# Fitting a helical minibinder to a LytTR-type domain protein

A surface that mixes leucines with charged and polar side chains poses a double problem: a binder must cover the greasy patches without leaving the polar groups beside them short of partners. The target here, an HTH LytTR-type domain-containing protein from Flavobacteriaceae, presents such a surface to a 94-residue minibinder.

Target sequence: MELKNEKLAEEINALSKLNLNLSNYKDKISKKIEDDSLGLSDKDDSTTPKKRILTYLKDKLISIKVDEISFINTEHSITTICCLNGKKYTSNSSLDELYASLDKTLFFRANRQFVLSAKGIDEILRYGNNQLKIKTTPTSNNSIIISKNKASEFKKWLDM

Starting binder: NKEKEEIIKLEKMLETFIKALGSGVSEEDKKFIKKEMLKILKEPKVTSKGADFVKKQTNIAMKNMGNYSLAQQYIITDFFIAYNKFLIKKLKKQ

Folding the sequences together gives this model.
């Protein structure tokens, strides 16, 4: 049987409340995991705090230092984090969710498919009709194009 | 289509979730939970029965969270957040 409008609202509210509790719990777990990793790191963390992205492969938890990221891309709802050393990790988070959690002085949303780290940008080339083509290190399998509407924002971001 | 891509992603996350439950959940219960969650995921509309099952499983997982390693806790939590978010979107369209 289909749910009536009142019943639909009740189910949405109940699931939303559970997800708020889960999100708060996930934040606590993530901080505990990050704190354990920083405890294994030396005292340099006390001068400049660094953030990590958590992901997993099968049942193995993986912690990725954000300063090791070259770019993050999404294709067919699969988000891939590509590191400066060429290692790639998948994430169940969306590109939007990952970008929201990242330092915007260090990361730029180039388009719907790509988030770039400042460290990962190798070359910036003129492309077509006032667009920019970005080459990363390591090289991305797909072209990274910044539209003319966003090119000005990108150049300002680079000067930060 | 975007919904189909999300279902494929959730199917993969469901497999990882079931493995993360470890020996604390019987193989029979794992098969049952997986079967029911796949069924709910693929149905055209969310039923009251399906919503109740998912809420029950979410509450069981939260109640038992202290029995899992931090890695298991992260994977289990991440799964339910994603799965319940998909159901909420589906309910809003009904």
């Amino acid at each position: 049987m289909e749910l009536k409008n009142e019943k639909l609202a009740e189910e949405i509210n109940a699931l939303s409340k559970l997800n708020l509790n889960l999100s708060n719990y996930k934040d606590k777990i993530s901080k505990k995991i990050e704190d354990d990793s920083l405890g294994l790191s030396d005292k340099d963390d006390s001068t400049t705090p660094k953030k990590r992205i958590l992901t997993y492969l099968k049942d193995k938890l993986i912690s990725i230092k954000v300063d090791e990221i070259s770019f993050i891309n999404t294709e067919h709802s699969i988000t891939t984090i590509c590191c400066l050393n060429g290692k790639k990790y998948t994430s169940n988070s969306s590109l939007d969710e990952l970008y929201a959690s990242l330092d915007k002085t260090l990361f730029f949303r180039a388009n719907r498919q790509f988030v770039l780290s400042a460290k990962g940008i190798d070359e910036i080339l003129r492309y077509g009709n006032n667009q920019l083509k970005i080459k990363t290190t390591p090289t991305s399998n797909n072209s990274i194009i910044i539209s003319k509407n966003k090119a000005s924002e990108f150049k300002k971001w680079l000067d930060m | 289509n975007k919904e189909k891509e999300e279902i494929i992603k959730l199917e993969k996350m469901l497999e990882t979730f079931i493995k993360a439950l470890g020996s604390g959940v019987s193989e029979e219960d794992k098969k049952f939970i997986k079967k029911e969650m796949l069924k709910i995921l693929k149905e055209p509309k969310v039923t009251s029965k399906g919503a109740d099952f998912v809420k029950k499983q979410t509450n069981i997982a939260m109640k038992n969270m202290g029995n899992y390693s931090l890695a298991q806790q992260y994977i289990i939590t991440d799964f339910f957040i994603a799965y319940n978010k998909f159901l909420i979107k589906k309910l809003k369209k009904q």

All structures and outcomes described here are computed predictions about the interface, and none has been measured. Each step makes several changes to the parent sequence, meaning the best binder so far.

## 1. L70E, A71L and Q94A

Do these changes reduce the binder's affinity for the target? No, predicted affinity seems steady, so the starting binder remains the parent sequence.

On the binder's helix 4, E70 keeps the leucine's contacts with target K32 and I33. It adds a salt bridge to K32 but sits near the like-charged D36, and these effects may cancel. L71 reaches target D59 as well as L61, while the terminal A94 nearly lets go of target L8.

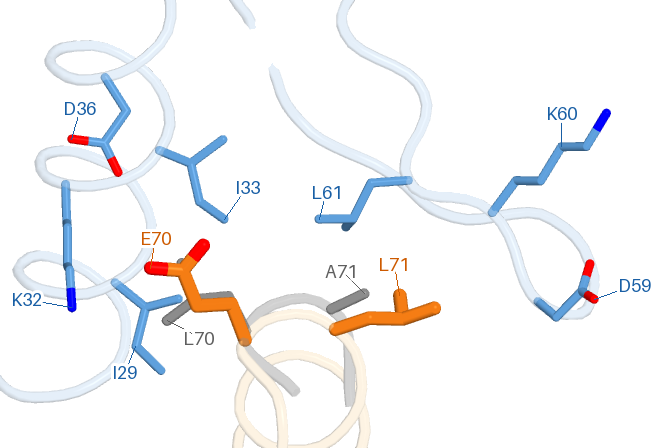
L70E and A71L near target K32, I33, D36, D59 and L61, with old side chains gray, new ones orange and target residues blue. Each close-up shows one of several predicted models, with close polar atoms joined by dashes; the discussion ignores those that don't recur across predictions.

## 2. A71V, D78H and I88T

Is binding better after these changes, or not? It is predicted to be worse, and they are dropped.

All three lie on helix 4. The binder's D78 forms a salt bridge with target K26 and a hydrogen bond with Y56, whereas histidine merely rests against K26. V71 loses target L61, and the smaller, polar T88 only grazes target L15 and S16. Any of these losses could contribute.

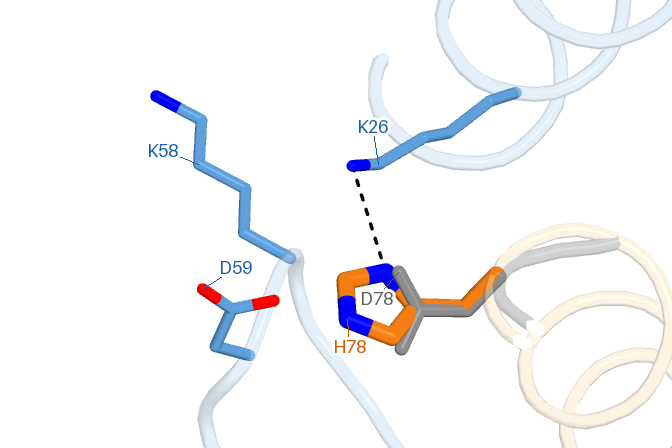
D78H near target K26, K58 and D59, with the old binder laid onto the new pose.

## 3. T16I, G24K and A51L

Is this variant better, worse or tied? The prediction is a tie, which leaves the parent sequence in place.

On helix 1, I16 keeps the threonine's contact with target Y56 but loses K58. The binder's loop residue 24 has no lasting partner before or after. On helix 3, L51 reaches past target E11 to L15, but binder K55 loses L15, so one contact may simply replace another.

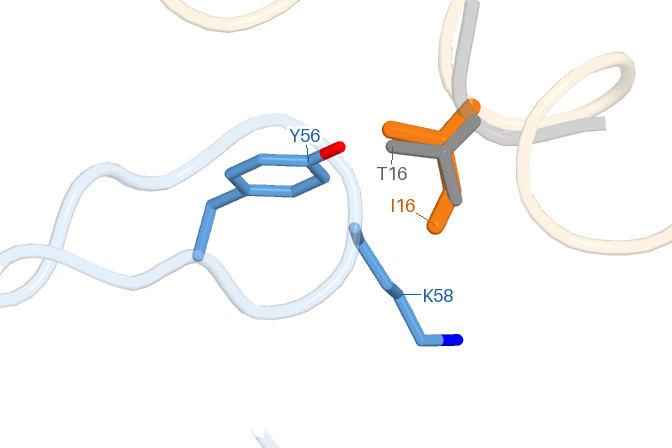
T16I beside target Y56 and K58.

## 4. Y74F, I88V and K92H

If these were the only differences from the parent sequence, would binding remain the same? Yes, it is expected to stay about the same, and they are not kept.

On helix 4, F74 lies against the same target residues as the tyrosine: K26, I29, L54, Y56 and L61. This suggests that the ring matters more than its hydroxyl. The shorter V88 holds target L15 but loses S16, and H92 takes over the lysine's contact with target I12.

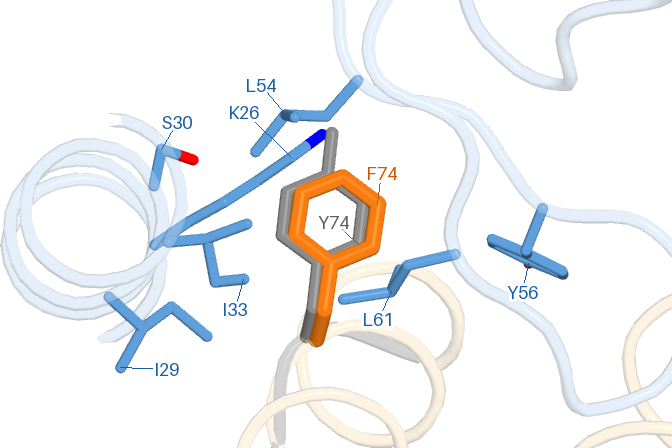
Y74F among target K26, I29, L54, Y56 and L61.

## 5. E5D, L87V and K92Q

Do these changes affect how the binder binds? They don't appear to alter predicted binding, so the parent sequence stands.

The binder's E5, on helix 1, touches target H76 and hydrogen-bonds to S77. Aspartate, one carbon shorter, hardly reaches either. On helix 4, V87 settles against target L15 as binder N84 leaves it, and Q92 still touches target I12. These outlying contacts seem adaptable.

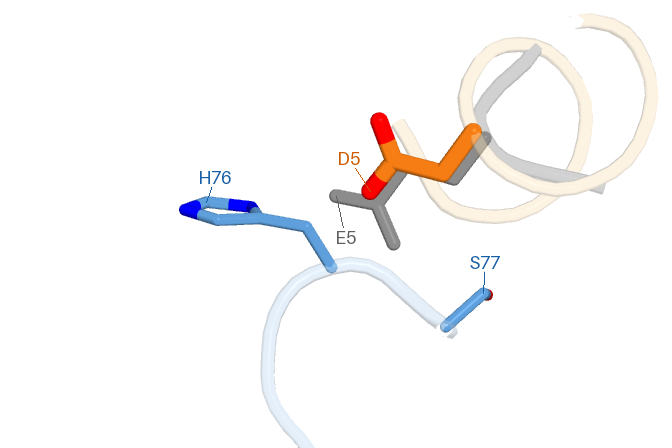
E5D beside target H76 and S77.

## 6. M13R, T77Q and D78N

Do these changes reduce affinity? Yes, predicted affinity falls sharply, and the variant is discarded.

The model cannot place it reliably, so only the old contacts offer clues. Binder M13, on helix 1, lies against target N92, and T77, on helix 4, against target L22 and K26. D78N removes the charge that pairs with target K26. That is a plausible cause, though the longer glutamine at 77 could also crowd the interface.

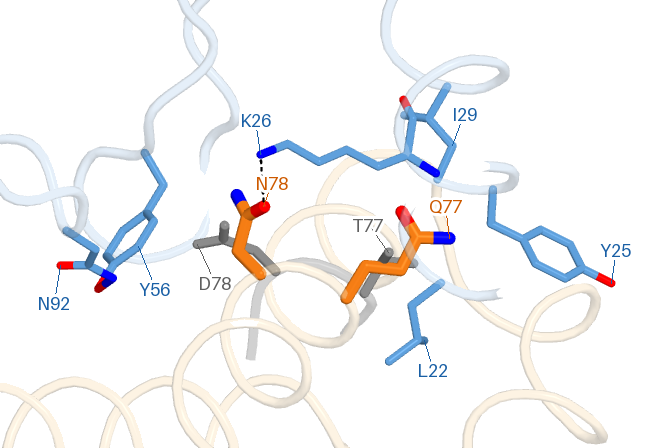
T77Q and D78N with target L22, Y25, K26, Y56 and N92.

## 7. T16K, V46I and L91A

Is binding better after these changes, or not? Not better: the prediction is essentially unchanged, and so is the parent sequence.

K16 retains target Y56 but loses K58. The binder's loop residue 46 goes from brushing target L3 to brushing L8, and A91, on helix 4, keeps target I12 but loses E11. A new salt bridge from binder K19 to target D59 may offset the one lost between binder K45 and target E2.

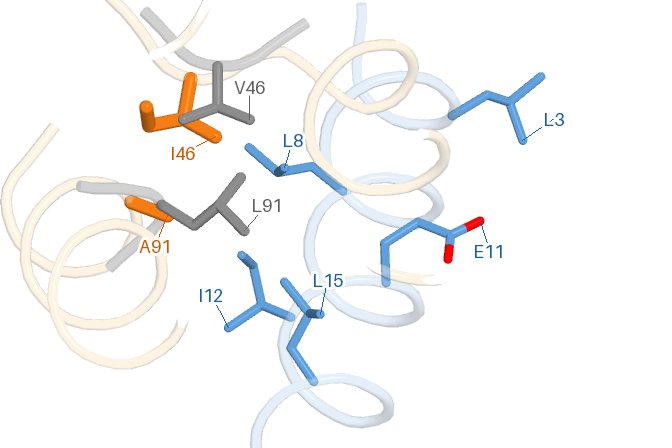
L91A and V46I near target L3, L8, E11 and I12.

## 8. Y74F, I81L and L91N

Better, worse or a tie? This variant is computed to tie and is set aside.

F74 again preserves the tyrosine's contacts. On helix 4, L81 keeps the backbone hydrogen bond to target N19 and the contacts with L22 and K26, and now also lies against N19 and S23. Meanwhile N91 loses target E11, and binder K55 leaves target L15 and L18, so gains and losses may balance.

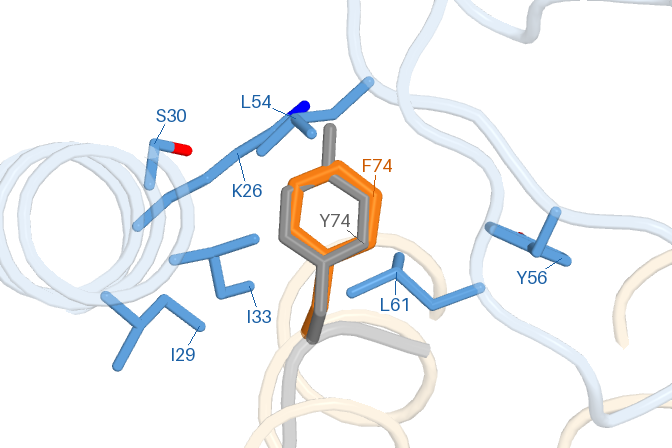
Y74F with target K26, I29, L54, Y56 and L61.

## 9. N59K, Y74F and K85G

With only these differences, would binding remain the same? Yes, modelled binding is about level, and the parent sequence stays.

On helix 3, the longer K59 reaches target L18, which asparagine only skims. Binder K85, on helix 4, has just glancing contact with target N19 and E97, so glycine has little to give up. F74 once more holds the same neighbors.

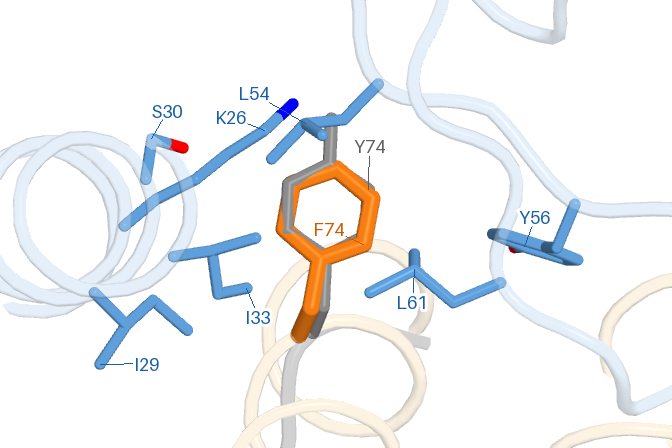
Y74F surrounded by target K26, I29, L54, Y56 and L61.

## 10. D78S, F80I and K85P

Do these changes affect binding? They seem to: predicted binding weakens greatly, and none is kept.

No dependable bound structure emerges. Serine cannot replace the salt bridge from binder D78 to target K26. Binder F80 and K85 touch the target only lightly, but a branched isoleucine and especially a proline could distort helix 4. Either a lost charge or a damaged helix would fit the result.

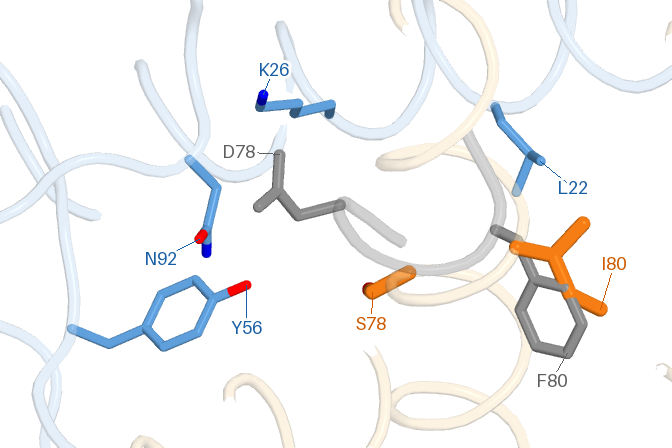
D78S and F80I near target L22, K26, Y56 and N92, with the variant laid onto the earlier design's pose.

## 11. K4E, G24K and I81Y

Do these changes reduce affinity? No, predicted affinity increases, and this variant becomes the parent sequence.

Binder positions 4, on helix 1, and 24 have no lasting target contact before or after. Y81 keeps the backbone hydrogen bond to target N19, trades contact with K26 for N19 and S23, still covers L22, and hydrogen-bonds to E97. Binder F80 also closes onto target L22. A ring with a polar tip suits this mixed surface and may explain the gain, although it is not tested alone.

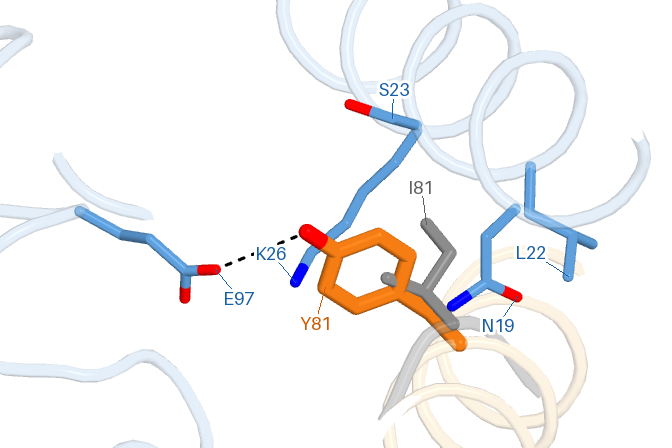
I81Y among target N19, L22, S23, K26 and E97.

## 12. N1S, A51V and A71P

Is binding better after these changes, or not? Not better: it is predicted to match that of the step 11 parent sequence, which stays.

Binder residue 1 has no steady partner either way. V51 lies against target E11 and L15, where alanine hardly reaches E11, and binder S48 gains a hydrogen bond to E11. In exchange, binder K55 loses its salt bridge to that glutamate, and P71 loosens the contact with target L61.

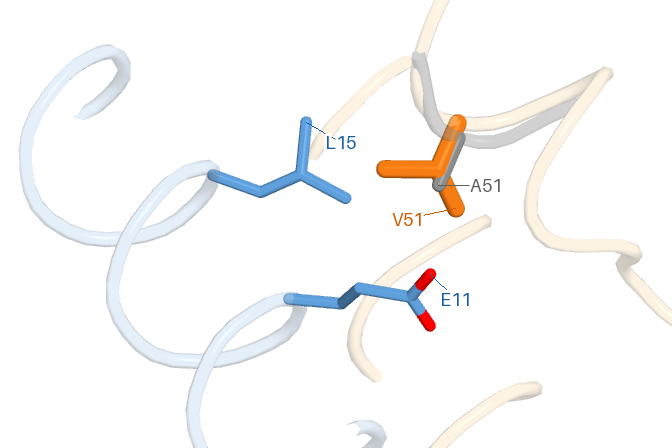
A51V beside target E11 and L15.

## 13. K12R, A51V and K55I

Does this variant count as better, worse or tied? It ties in the prediction and is not carried forward.

R12, on helix 1, brushes target I78, where lysine has no steady contact. I55 keeps target L15 and L18 but cannot form the lysine's salt bridge to E11. Possible compensation comes from V51 covering target E11 and L15, binder S48 hydrogen-bonding to E11, and binder D52 no longer sitting near that like charge.

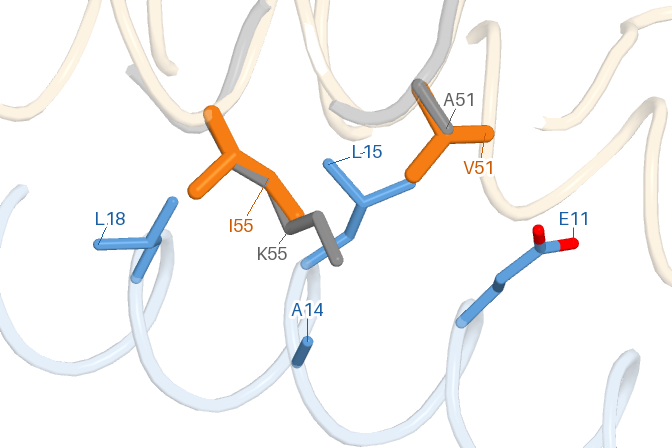
K55I and A51V against target E11, A14, L15 and L18.

## 14. D78Y, F80M and N84D

If only these changes were made, would binding remain the same? No, it is predicted to drop steeply, so the parent sequence is retained.

The variant has no trustworthy docked position. In the parent sequence, binder D78 pairs with target K26 and hydrogen-bonds to Y56 and N92, a network that a bulky, neutral tyrosine is unlikely to sustain. The other changes also disturb helix 4, replacing the ring on target L22 and putting a charge where binder N84 meets target L15 and N19.

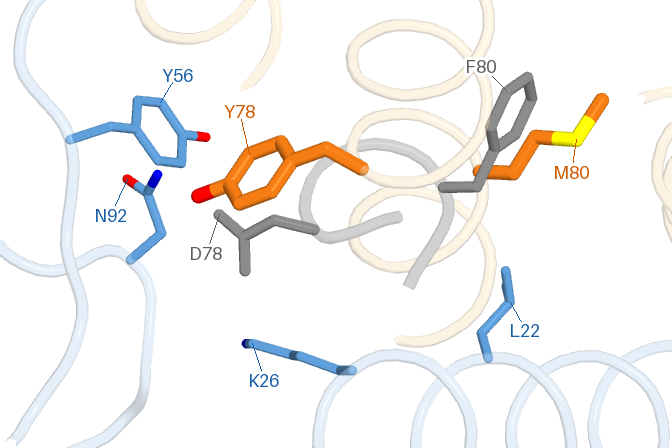
D78Y and F80M near target L22, K26, Y56 and N92, with the variant laid onto the earlier design's pose.

## 15. M13R, K19L and T58N

Do these changes affect how the binder binds? They seem to: predicted binding improves greatly, and this variant becomes the parent sequence.

The binder shifts, and helix 1 leaves target H76 and N92 for a target strand. R13 forms a salt bridge with D122, where the methionine previously lay against N92. L19 covers target I124, giving a hydrophobic contact to a position that had no steady partner. Binder K12 and T16 join in against target E123. On helix 3, N58 keeps target L18 but loses L22.

The matched charges and hydrophobic packing plausibly favor the new arrangement, but no single change can take the credit. M13R also appears in step 6, so its effect evidently depends on what accompanies it.

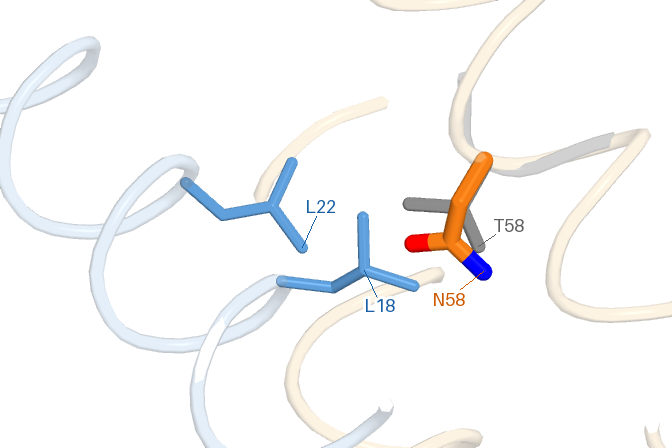
T58N near target L18 and L22, with the old binder laid onto the new pose.

## 16. K12R, S69T and T77I

Do these changes reduce affinity? Yes, predicted affinity decreases by a large margin, and they are rejected.

R12 loses the lysine's contact with target L125 and approaches the positive K135, a neighbor not seen for it in step 13. In the loop before helix 4, binder S69 hydrogen-bonds to the backbone of target L158 and touches M160, while threonine only skims that region. I77 extends from target L22 to Y25 and K26, yet binder Q72 and Q73 lose their hydrogen bonds to target D159 and Y25. The added bulk may displace these polar contacts.

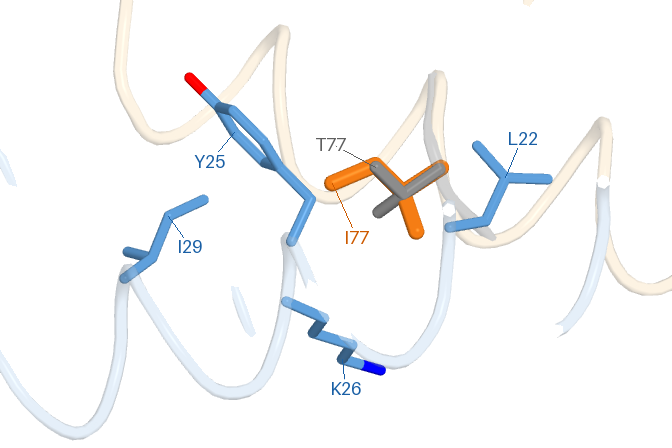
T77I against target L22, Y25, K26 and I29.

## 17. A51V, K55I and A71P

Is binding better after these changes, or not? Not better: the computed result is about the same, and the parent sequence holds.

V51 stays on target E11. I55 keeps target L18 and gives up the E11 salt bridge, while binder S48 again gains a hydrogen bond to E11. P71 keeps the alanine's contacts with target W157 and L158 and adds A118. Proline is probably tolerated here because it sits at the start of helix 4.

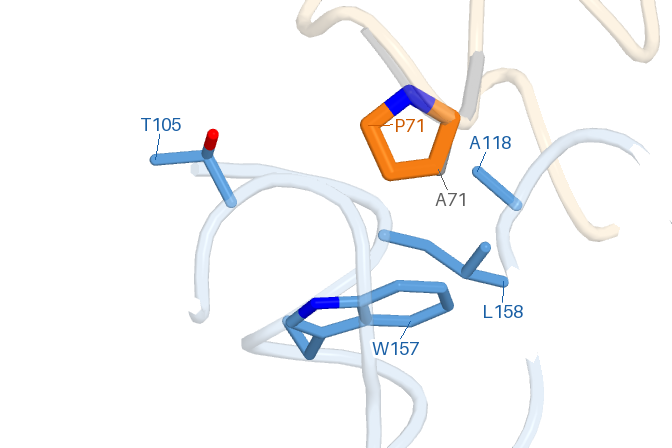
A71P near target T105, A118, W157 and L158.

## What does this target want from a binder?

The best design is the one from step 15, carrying K4E, M13R, K19L, G24K, T58N and I81Y. Its interface is modelled with confidence, and it is predicted to bind far better than the starting binder.

Final binder: NKEEEEIIKLEKRLETFILALGSKVSEEDKKFIKKEMLKILKEPKVTSKGADFVKKQNNIAMKNMGNYSLAQQYIITDFFYAYNKFLIKKLKKQ

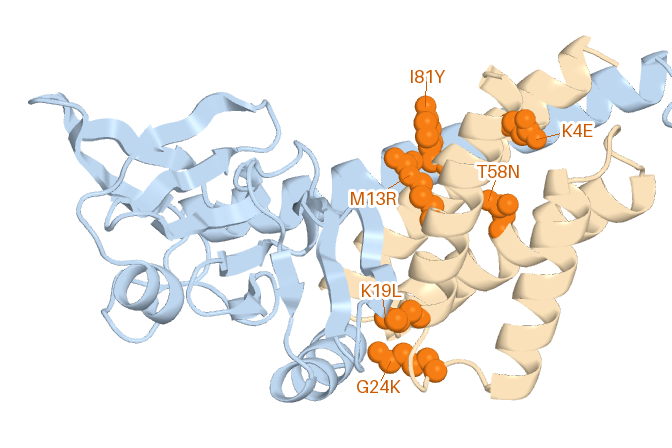
The final complex, with the target pale blue, the binder pale orange and side chains that differ from the start as orange spheres.

The predictions favor hydrophobic cover along the target's helix, with binder L87 and I88 on L15, and M62 and F80 on L22. They also favor rings at binder positions 74 and 81, and polar partners beside them: D78 for target K26, Q73 for Y25 and N84 for N19.

At the target's strand, they favor a positive residue at binder position 13 facing D122 and a hydrophobic one at 19 on I124, with lysine at 12. The target's C-terminal end suits a small hydrogen-bonding serine at binder position 69, while binder S23, K24 and Q72 all bond to target D159. Binder positions 51, 55, 91 and 92 appear more forgiving.

The predictions argue against replacing D78, enlarging T77, putting proline in the middle of helix 4, or bringing a positive charge close to target K135. Each of these warnings is an inference from changes made in groups.